User: The target is a DUF3887 domain-containing protein from Cyanophyceae, possibly one domain of a longer chain. The binder is a 63-residue miniprotein.
Target sequence: MGLASVGLFNLMPLAPAYAQTETQTNLRPAVQTEGDRLLLLSLLESTLIAVNNANLTGNYSVLKELASPTFQARFSLTNLADVFAPMRRRDSNIAVITQLEPVFSEQPTLDEQGILRMRGAFPTNPNTVFNLAYEQINGRYRLIALYVDVSPEEQ
Starting binder: MSFLEKLKKKGFNIEKLMEFYKAYIENGKVDFKELAEELGMTEEEARELFGRFLFYQMAEDED

This is the structural model for those sequences.
């Protein structure tokens, strides 16, 4: 198996390489006060612990209910179980993140639609990498993107 | 190195994975037997890899 394919589209971008990525949105820092920081850390940790508890029990219903209605309509409990099966087989227990601080790869942000993004890792061994996005529905943040990985090569 | 970059280094056909991703987003369906054959793995392995790719790519698309 190889990447010899030039399957990346051959149409040249109209701009330099740094500008050929997604259209940049207007982003603002989500953390301006210590209260903001505590709220977002609590949200981040509760999300990852929900993943961890689902992995420990085989029950993904709570995790799915934390997600937005669109996410819930798109993904079944079986889909979620399949996504996290490698973590379960490796017996990856990430509960220790509650005693650690994350290292954000970029500051948490809010876009013009109110989408919250948190991207980074907790310094577990191996690191617990996260890329999470949330929308606000009825005053609560609901998951719309959920990437969590525990891999020795994510550092 | 991102998950995507790791897949590229391991020789996975990213364009094919993107085709299955787009079909799933549009239609909600994936032919895992076909994906497994394209990637040279078992159907169980293909489901798990695709699930990770799917969640990775959806998170990237929310940028």
């Amino acid at each position: 198996m190889g990447l010899a394919s030039v399957g990346l589209f051959n149409l040249m971008p109209l701009a330099p390489a740094y500008a050929q990525t997604e259209t940049q949105t207007n982003l603002r820092p989500a953390v301006q006060t210590e209260g903001d920081r505590l709220l977002l850390l609590s949200l981040l940790e509760s999300t990852l612990i929900a993943v961890n508890n689902a992995n420990l029990t085989g029950n993904y219903s709570v995790l799915k209910e934390l997600a937005s209605p669109t996410f819930q309509a798109r993904f079944s409990l079986t889909n979620l179980a399949d996504v996290f099966a490698p973590m379960r087989r490796r017996d990856s227990n990430i509960a220790v993140i509650t005693q650690l601080e994350p290292v954000f790869s970029e500051q948490p942000t809010l876009d013009e639609q109110g989408i919250l993004r948190m991207r980074g890792a907790f310094p577990t061994n191996p690191n617990t990498v996260f890329n999470l996005a949330y929308e606000q529905i009825n005053g609560r943040y609901r998951l719309i993107a959920l990437y969590v990985d525990v891999s020795p090569e994510e550092q | 190195m991102s998950f995507l970059e790791k897949l590229k280094k391991k020789g996975f056909n990213i364009e094919k994975l993107m085709e299955f991703y787009k079909a799933y987003i549009e239609n909600g369906k994936v032919d895992f037997k076909e994906l497994a054959e394209e990637l040279g793995m078992t159907e169980e392995e293909a489901r798990e890899l695709f699930g990770r790719f799917l969640f990775y790519q959806m998170a990237e698309d929310e940028d």
What does the site look like?

Reply: It mixes oily residues with charges of both signs. Helices supply R74, N79, D82, V83, P86, R89 and R90; strands supply I115, R117, A133, I144, L146, Y147 and D149; loops add F75 and S151 to E154. The starting binder meets it mostly with its fourth helix, where F55 sits among the target's F71, F75, L80, V83 and L146. Everything here is computed, not measured: each effect I report rests on how a structure prediction model scores the interface.

User: I'm deciding whether to order a design with three changes: I to A at position 25, L to M at position 54 and E to F at position 62. Is it predicted to bind better or worse than the start?

Reply: Better; predicted binding improves, and this becomes the best design so far. E62 packs on the target's I144, while F62 packs on A133, I144 and A145 and keeps its backbone hydrogen bond to R117. An oily ring probably suits that patch better than a charged acid. M54 stays on F75, as L54 was, and A25 only grazes R74. The pose also shifts, so the gain can't be pinned on one change.

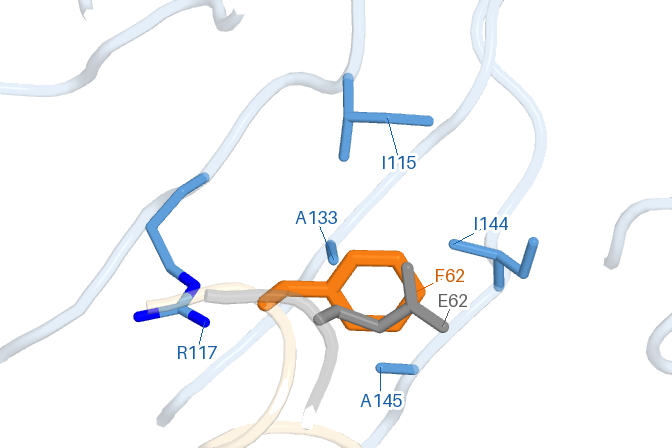
E to F at position 62, near the target's I115, R117, A133, I144 and A145, with the old side chain gray, the new one orange and the target blue. Only one of the repeated predictions is pictured each time, with dashes for its possible hydrogen bonds; some don't hold up in repeat predictions, and the text doesn't count them.

User: Next, M to I at position 54, F to N at position 55 and F to W at position 62, together. Where is this design predicted to land relative to the best so far?

Reply: Far below it, by prediction, so none of the three is kept. Before the changes, M54 packs on the target's F75, F55 fills its oily pocket and F62 covers A133, I144 and A145. Afterwards the model gives no pose reliable enough to read contacts from. The contacts therefore can't say which change does the damage.

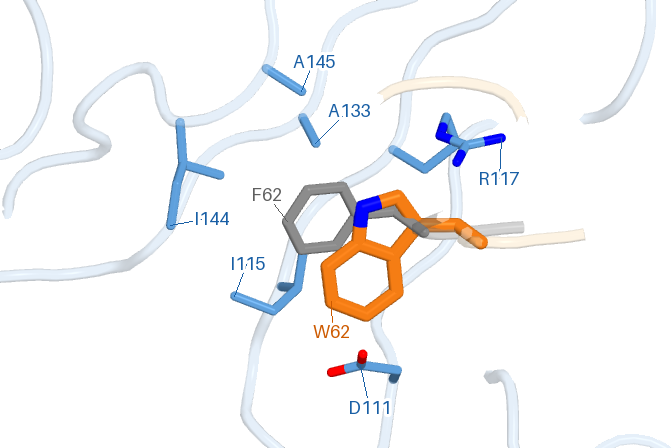
F to W at position 62, laid onto the earlier design's pose, near the target's D111, I115, R117, A133, I144 and A145.

User: What about G to L at position 51, in the fourth helix? Is that a tighter or a looser binder, as predicted?

Reply: Tighter, by prediction, and L51 is carried forward. G51 hardly reaches the target's V83; L51 packs on N79 and D82. The likely reason is size: leucine offers a side chain where glycine has none. The pose shifts and there are losses, including R52's hydrogen bond to S151 and A59's backbone hydrogen bond to R117, but the predicted balance is favorable.

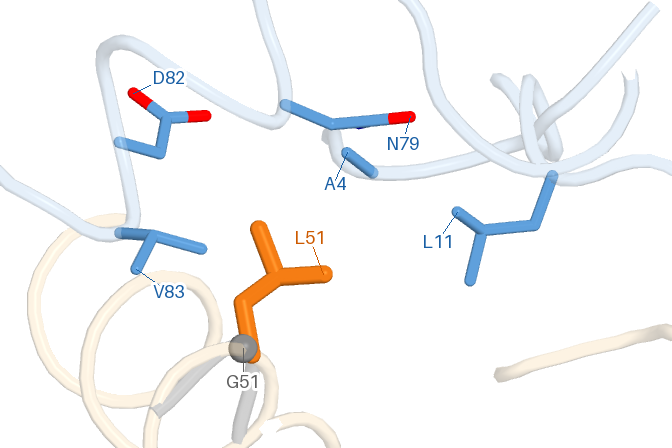
G to L at position 51, with the old binder laid onto the new pose, near the target's A4, L11, N79, D82 and V83.

User: Now A to M at position 25, E to D at position 44 and Y to F at position 56. Does this design show enhanced predicted affinity?

Reply: Yes, enhanced, by prediction, and all three changes stay. M25, in the second helix, now packs on the target's R74, which A25 didn't steadily touch; its longer side chain probably helps. Position 44 has no steady contact before or after, and F56 stacks up against Y147 much as Y56 did. With the pose shifting too, E48 moves away from D82 and packs on P86. No single change can claim the credit.

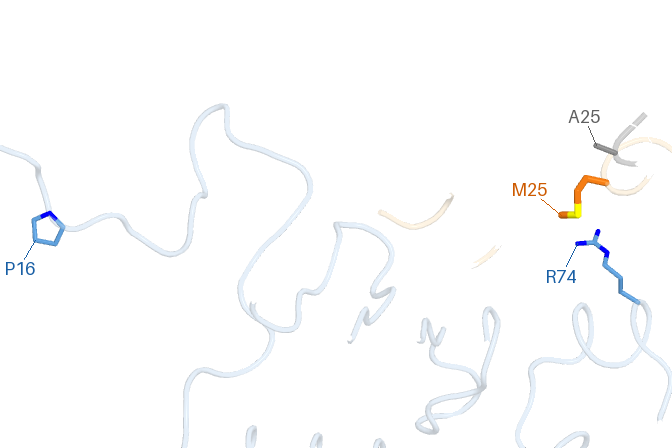
A to M at position 25, near the target's P16 and R74.

User: Take M to A at position 54, alone. Does predicted binding go down?

Reply: No, it goes up instead, and A54 joins the best design so far. M54 packs on the target's F75, and A54 touches nothing steadily. But the binder's Y24 and L51 both pack on F75 now. A smaller side chain may leave them room, so the contact lost at 54 is replaced by its neighbors.

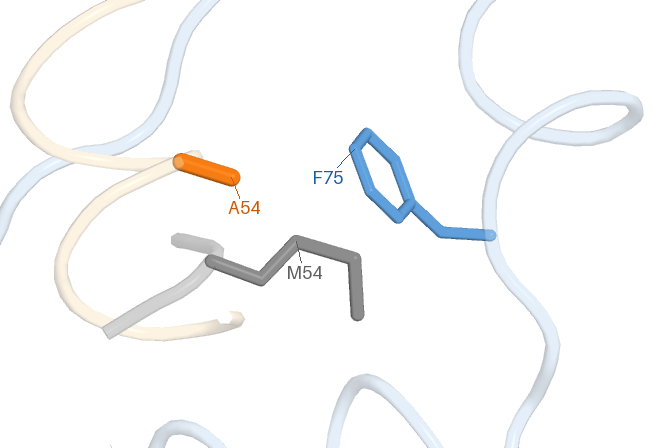
M to A at position 54, near the target's F75.

User: I'm weighing M to K at position 18, F to N at position 55 and F to L at position 62. Better or worse than the best so far, by prediction?

Reply: Neither; it's predicted to be about the same, so the best design so far stands. N55 gives up much of the oily pocket, but its side chain hydrogen-bonds to the backbone of the target's L146 and V148. L62 keeps I144 and A145 but loses I115, A133 and the backbone bond to R117. K18 touches nothing steadily. Elsewhere Y24 gains hydrogen bonds to N79 and D82, while K6 loses its salt bridge with D149. Gains and losses may roughly cancel.

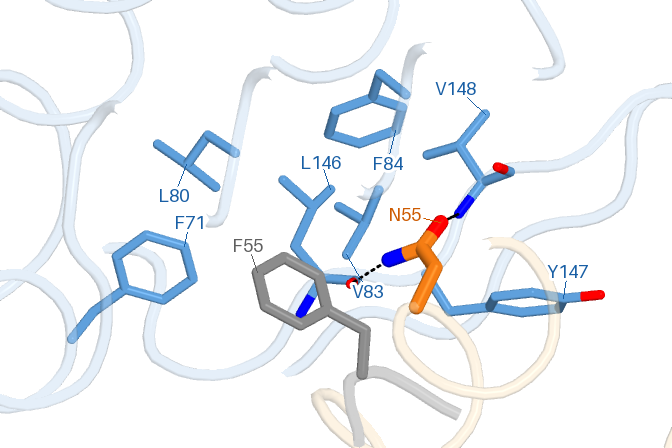
F to N at position 55, near the target's F71, L80, V83, F84, L146, Y147 and V148.

User: And M to Y at position 25, D to H at position 61 and F to L at position 62? Where is it predicted to land?

Reply: Below the best so far, by prediction, and nothing is kept. Y25 only brushes the target's R74, where M25 packs on it. L62 reaches R117 and A133 but leaves I115, I144 and A145, a loss that fits its smaller side chain. Position 61 makes no steady contact either way. A59 gains a backbone hydrogen bond to R117, which evidently isn't enough in the model. The shares of Y25 and L62 can't be separated.

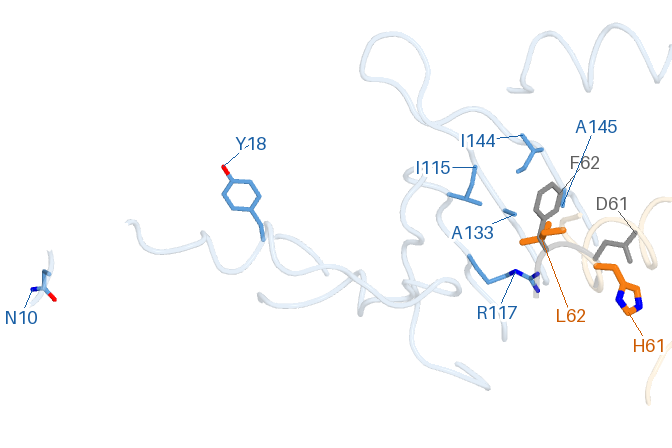
F to L at position 62 and D to H at position 61, near the target's N10, Y18, I115, R117, A133, I144 and A145.

User: Try R to V at position 52, E to D at position 60 and F to V at position 62. Is it a tighter or a looser binder, by prediction?

Reply: Neither; predicted affinity matches the best design so far, which doesn't change. V52 stays on the target's V83 but leaves P86. D60 loses E60's salt bridge with R119 and hydrogen bond to N131. V62 keeps its backbone bond to R117 and packs on R117 and A133, short of the fuller patch F62 covers. A59 gains a backbone bond to R117. The contacts look poorer overall, and they don't explain why the prediction holds level.

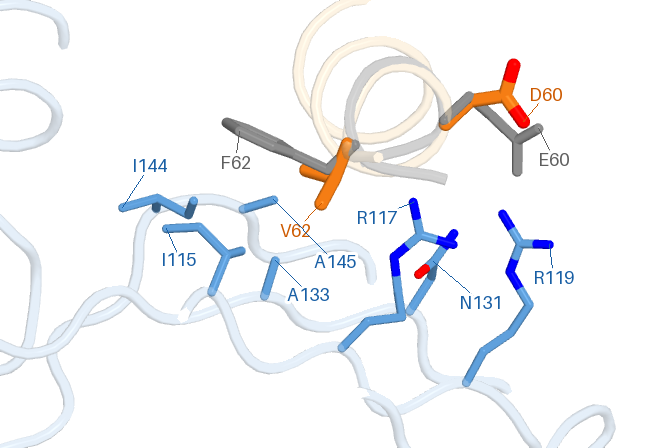
F to V at position 62 and E to D at position 60, near the target's I115, R117, R119, N131, A133, I144 and A145.

User: Does K to P at position 22, F to Y at position 55 and A to E at position 59 enhance predicted affinity?

Reply: No, it's strongly diminished, by prediction, and the changes are dropped. F55 sits in the oily pocket and A59 packs on the target's N131, while K22 has no steady contact. With the changes, the model no longer settles on a trustworthy pose. E59 may contribute, since it puts bulk and charge where a small alanine fits, but the three aren't separated.

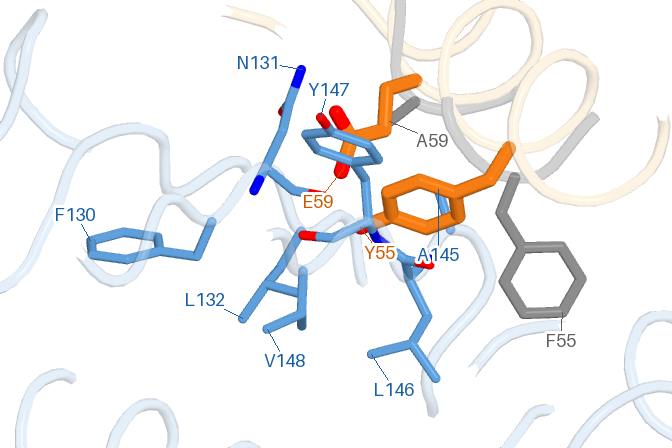
F to Y at position 55 and A to E at position 59, laid onto the earlier design's pose, near the target's F130, N131, L132, A145, L146, Y147 and V148.

User: What if E becomes Q at position 48, and nothing else changes? Does predicted binding go down?

Reply: Yes, it goes down, so E48 stays. E48 packs on the target's P86 and forms a salt bridge with R89. Q48 is nearly the same size but has no charge: it keeps only a hydrogen bond to R89, and packs on D82 instead of P86. Losing the charge pairing is the likely cost.

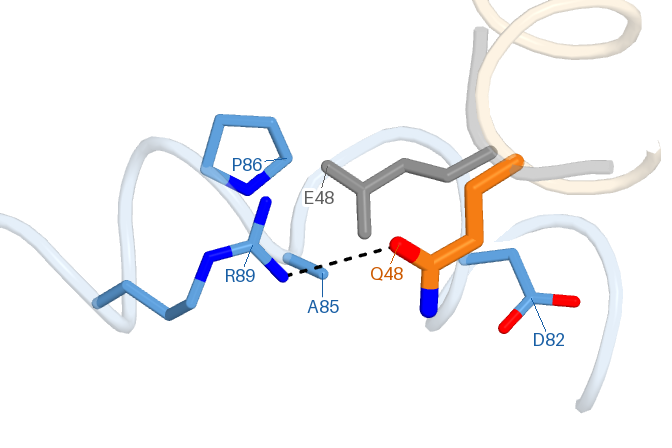
E to Q at position 48, near the target's D82, A85, P86 and R89.

User: Should I order M to G at position 25, R to E at position 52 and D to E at position 61? Better or worse, by prediction?

Reply: Worse; predicted binding drops by a large margin, and the best design so far is unchanged. R52 packs on the target's V83 and P86; E52 instead sits near D149, acid beside acid, and that repulsion probably hurts. G25 also loses the packing on R74, so the blame may be shared. Position 61 has no steady contact before or after.

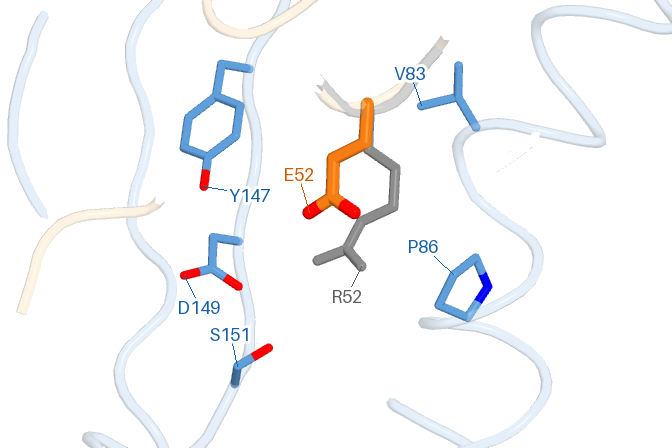
R to E at position 52, near the target's V83, P86, Y147, D149 and S151.

User: F to W at position 55 is a single change. Where is it predicted to land?

Reply: Far below the best so far, by prediction, so F55 remains. F55 packs among the target's F71, F75, L80, V83 and L146. With W55 there is no pose the model can vouch for. Tryptophan is bulkier, and the likeliest reading is that the pocket has no room for it.

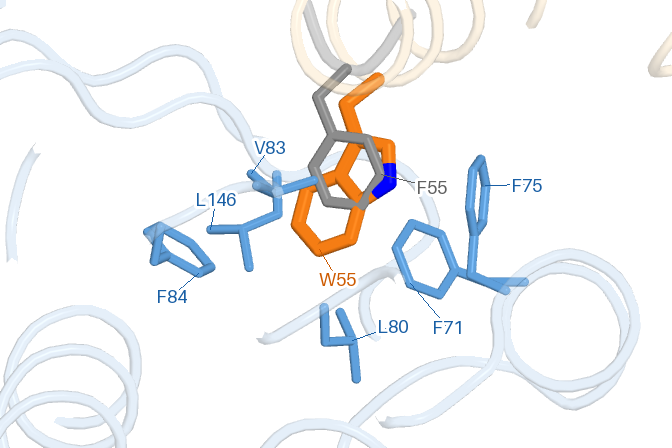
F to W at position 55, near the target's F71, F75, L80, V83, F84 and L146.

User: Consider M to R at position 1, F to H at position 3 and M to Y at position 25. Tighter or looser, by prediction?

Reply: Looser, and by a lot in the prediction; none of it is kept. F3 packs on the target's Y147, and H3, more polar, has no steady contact. R1 loses M1's faint touch on E153, and Y25 only skims R74. As the pose shifts, K6 loses its salt bridge with D149 and Y24 its packing on F75. The damage is spread too widely to assign to one change.

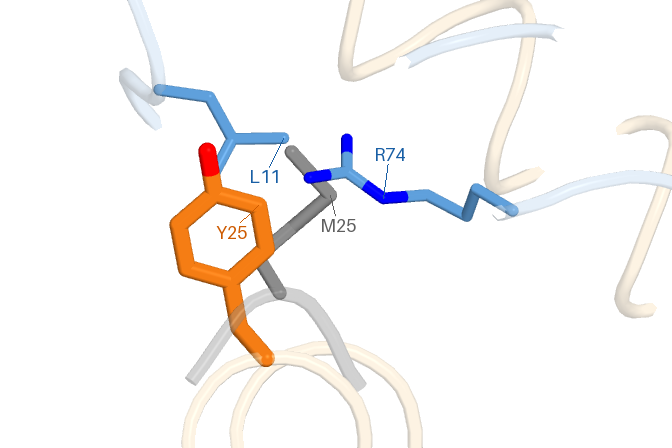
M to Y at position 25, near the target's L11 and R74.

User: Does E to Y at position 48, alone, show enhanced predicted affinity?

Reply: No, diminished, by prediction, so E48 stays again. Y48 packs on the target's D82 but gives up both P86 and the salt bridge with R89; an uncharged ring can't replace that pairing. F3 also comes off Y147, and R52 off V83.

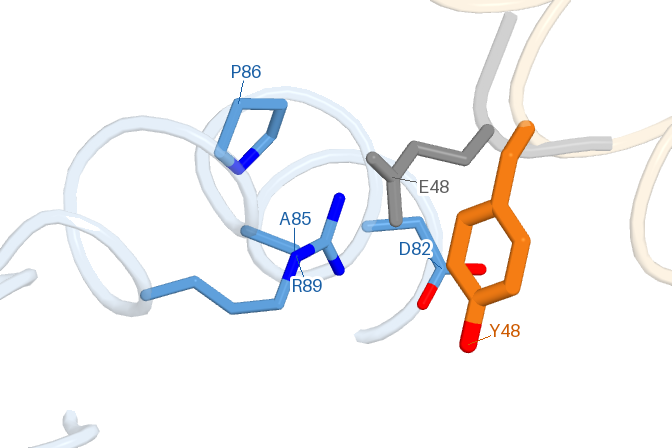
E to Y at position 48, near the target's D82, A85, P86 and R89.

User: Now K to Q at position 6, E to Y at position 48 and F to N at position 55, together. Does predicted binding go down?

Reply: No, it goes up instead, and all three changes enter the best design so far. In this shifted pose Y48 packs on the target's P86 and R89 and hydrogen-bonds to R90. N55 packs on V83 and Y147, and its side chain hydrogen-bonds to the backbone of V148. Q6 trades a salt bridge with D149 for packing on E153. Y24 gains hydrogen bonds to N79 and D82 but leaves F75. Y48 alone was predicted to be worse, so its value seems to depend on its partners.

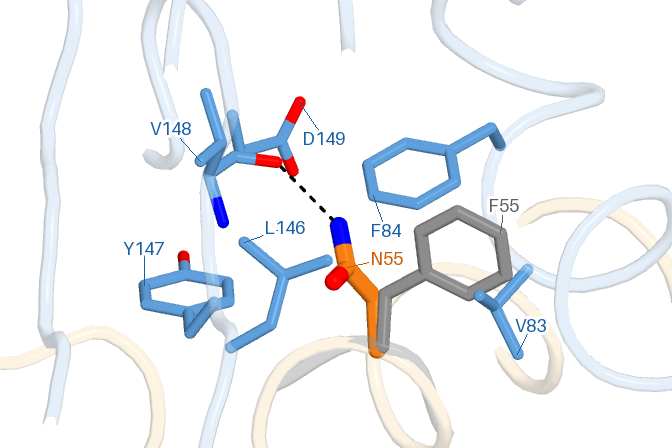
F to N at position 55, with the old binder laid onto the new pose, near the target's V83, F84, L146, Y147, V148 and D149.

User: E to K at position 34, M to I at position 41 and Q to M at position 57: better or worse, by prediction?

Reply: Neither; it's predicted to be about the same, and the changes aren't carried forward. None of the three positions steadily touches the target, before or after. M58 picks up packing on the target's L80, F84 and L146, yet the prediction doesn't move.

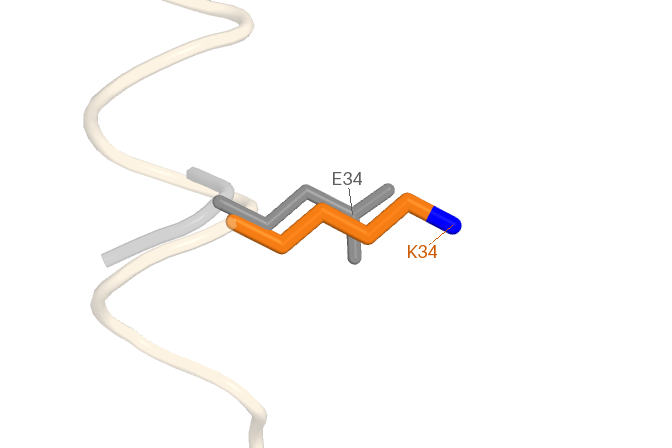
E to K at position 34, with no target residue close enough to be drawn.

User: And E to D at position 5, where is that predicted to land?

Reply: On par with the best so far, which stays as it is. Position 5, in the first helix, has no steady contact with either residue, and the acid's charge is kept, so a level prediction is unsurprising.

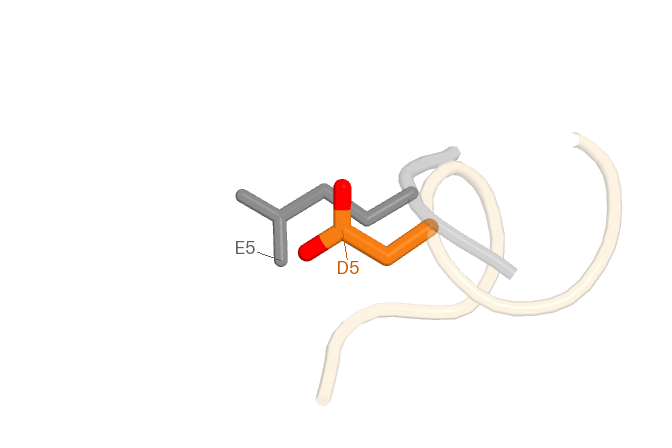
E to D at position 5, with no target residue close enough to be drawn.

User: Which design is best overall, then?

Reply: The one that took Q6, Y48 and N55 together, on top of M25, D44, L51, A54, F56 and F62. It's predicted to be far better than the start.
Best design: MSFLEQLKKKGFNIEKLMEFYKAYMENGKVDFKELAEELGMTEDEARYLFLRFANFQMAEDFD

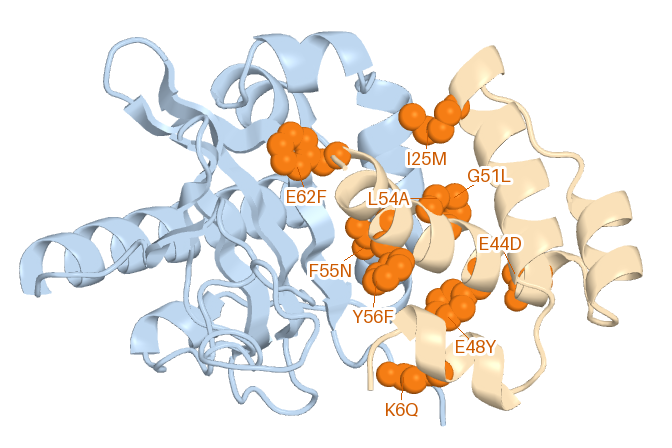
The whole final complex, target pale blue and binder pale orange, with side chains that differ from the start as orange spheres.

User: So what does this target want from a binder?

Reply: The predictions favor a fourth helix that carries most of the interface. Position 51 wants an oily side chain: leucine beat glycine on its own. Position 54 wants a small one, as alanine beat methionine on its own. Position 62 seems to favor phenylalanine against I115, A133, I144 and A145; leucine and valine never improved on it, though always alongside other changes.

Position 55 takes phenylalanine or, with the right partners, asparagine. Avoid tryptophan there, and be wary of tyrosine, tested only in a group. Position 48 faces R89 and R90: glutamate suited the earlier pose, and tyrosine helped only alongside Q6 and N55. At 52, arginine can pair with D149; valine was tolerated in a group, but an acid there is a risk. At 56, an aromatic ring meets Y147.

From the second helix, Y24 can hydrogen-bond to N79 and D82, and methionine looks best at 25, since tyrosine and glycine appeared only in designs that lost ground. Changes at positions that never touch the target, such as 5 or 34, offer little to gain.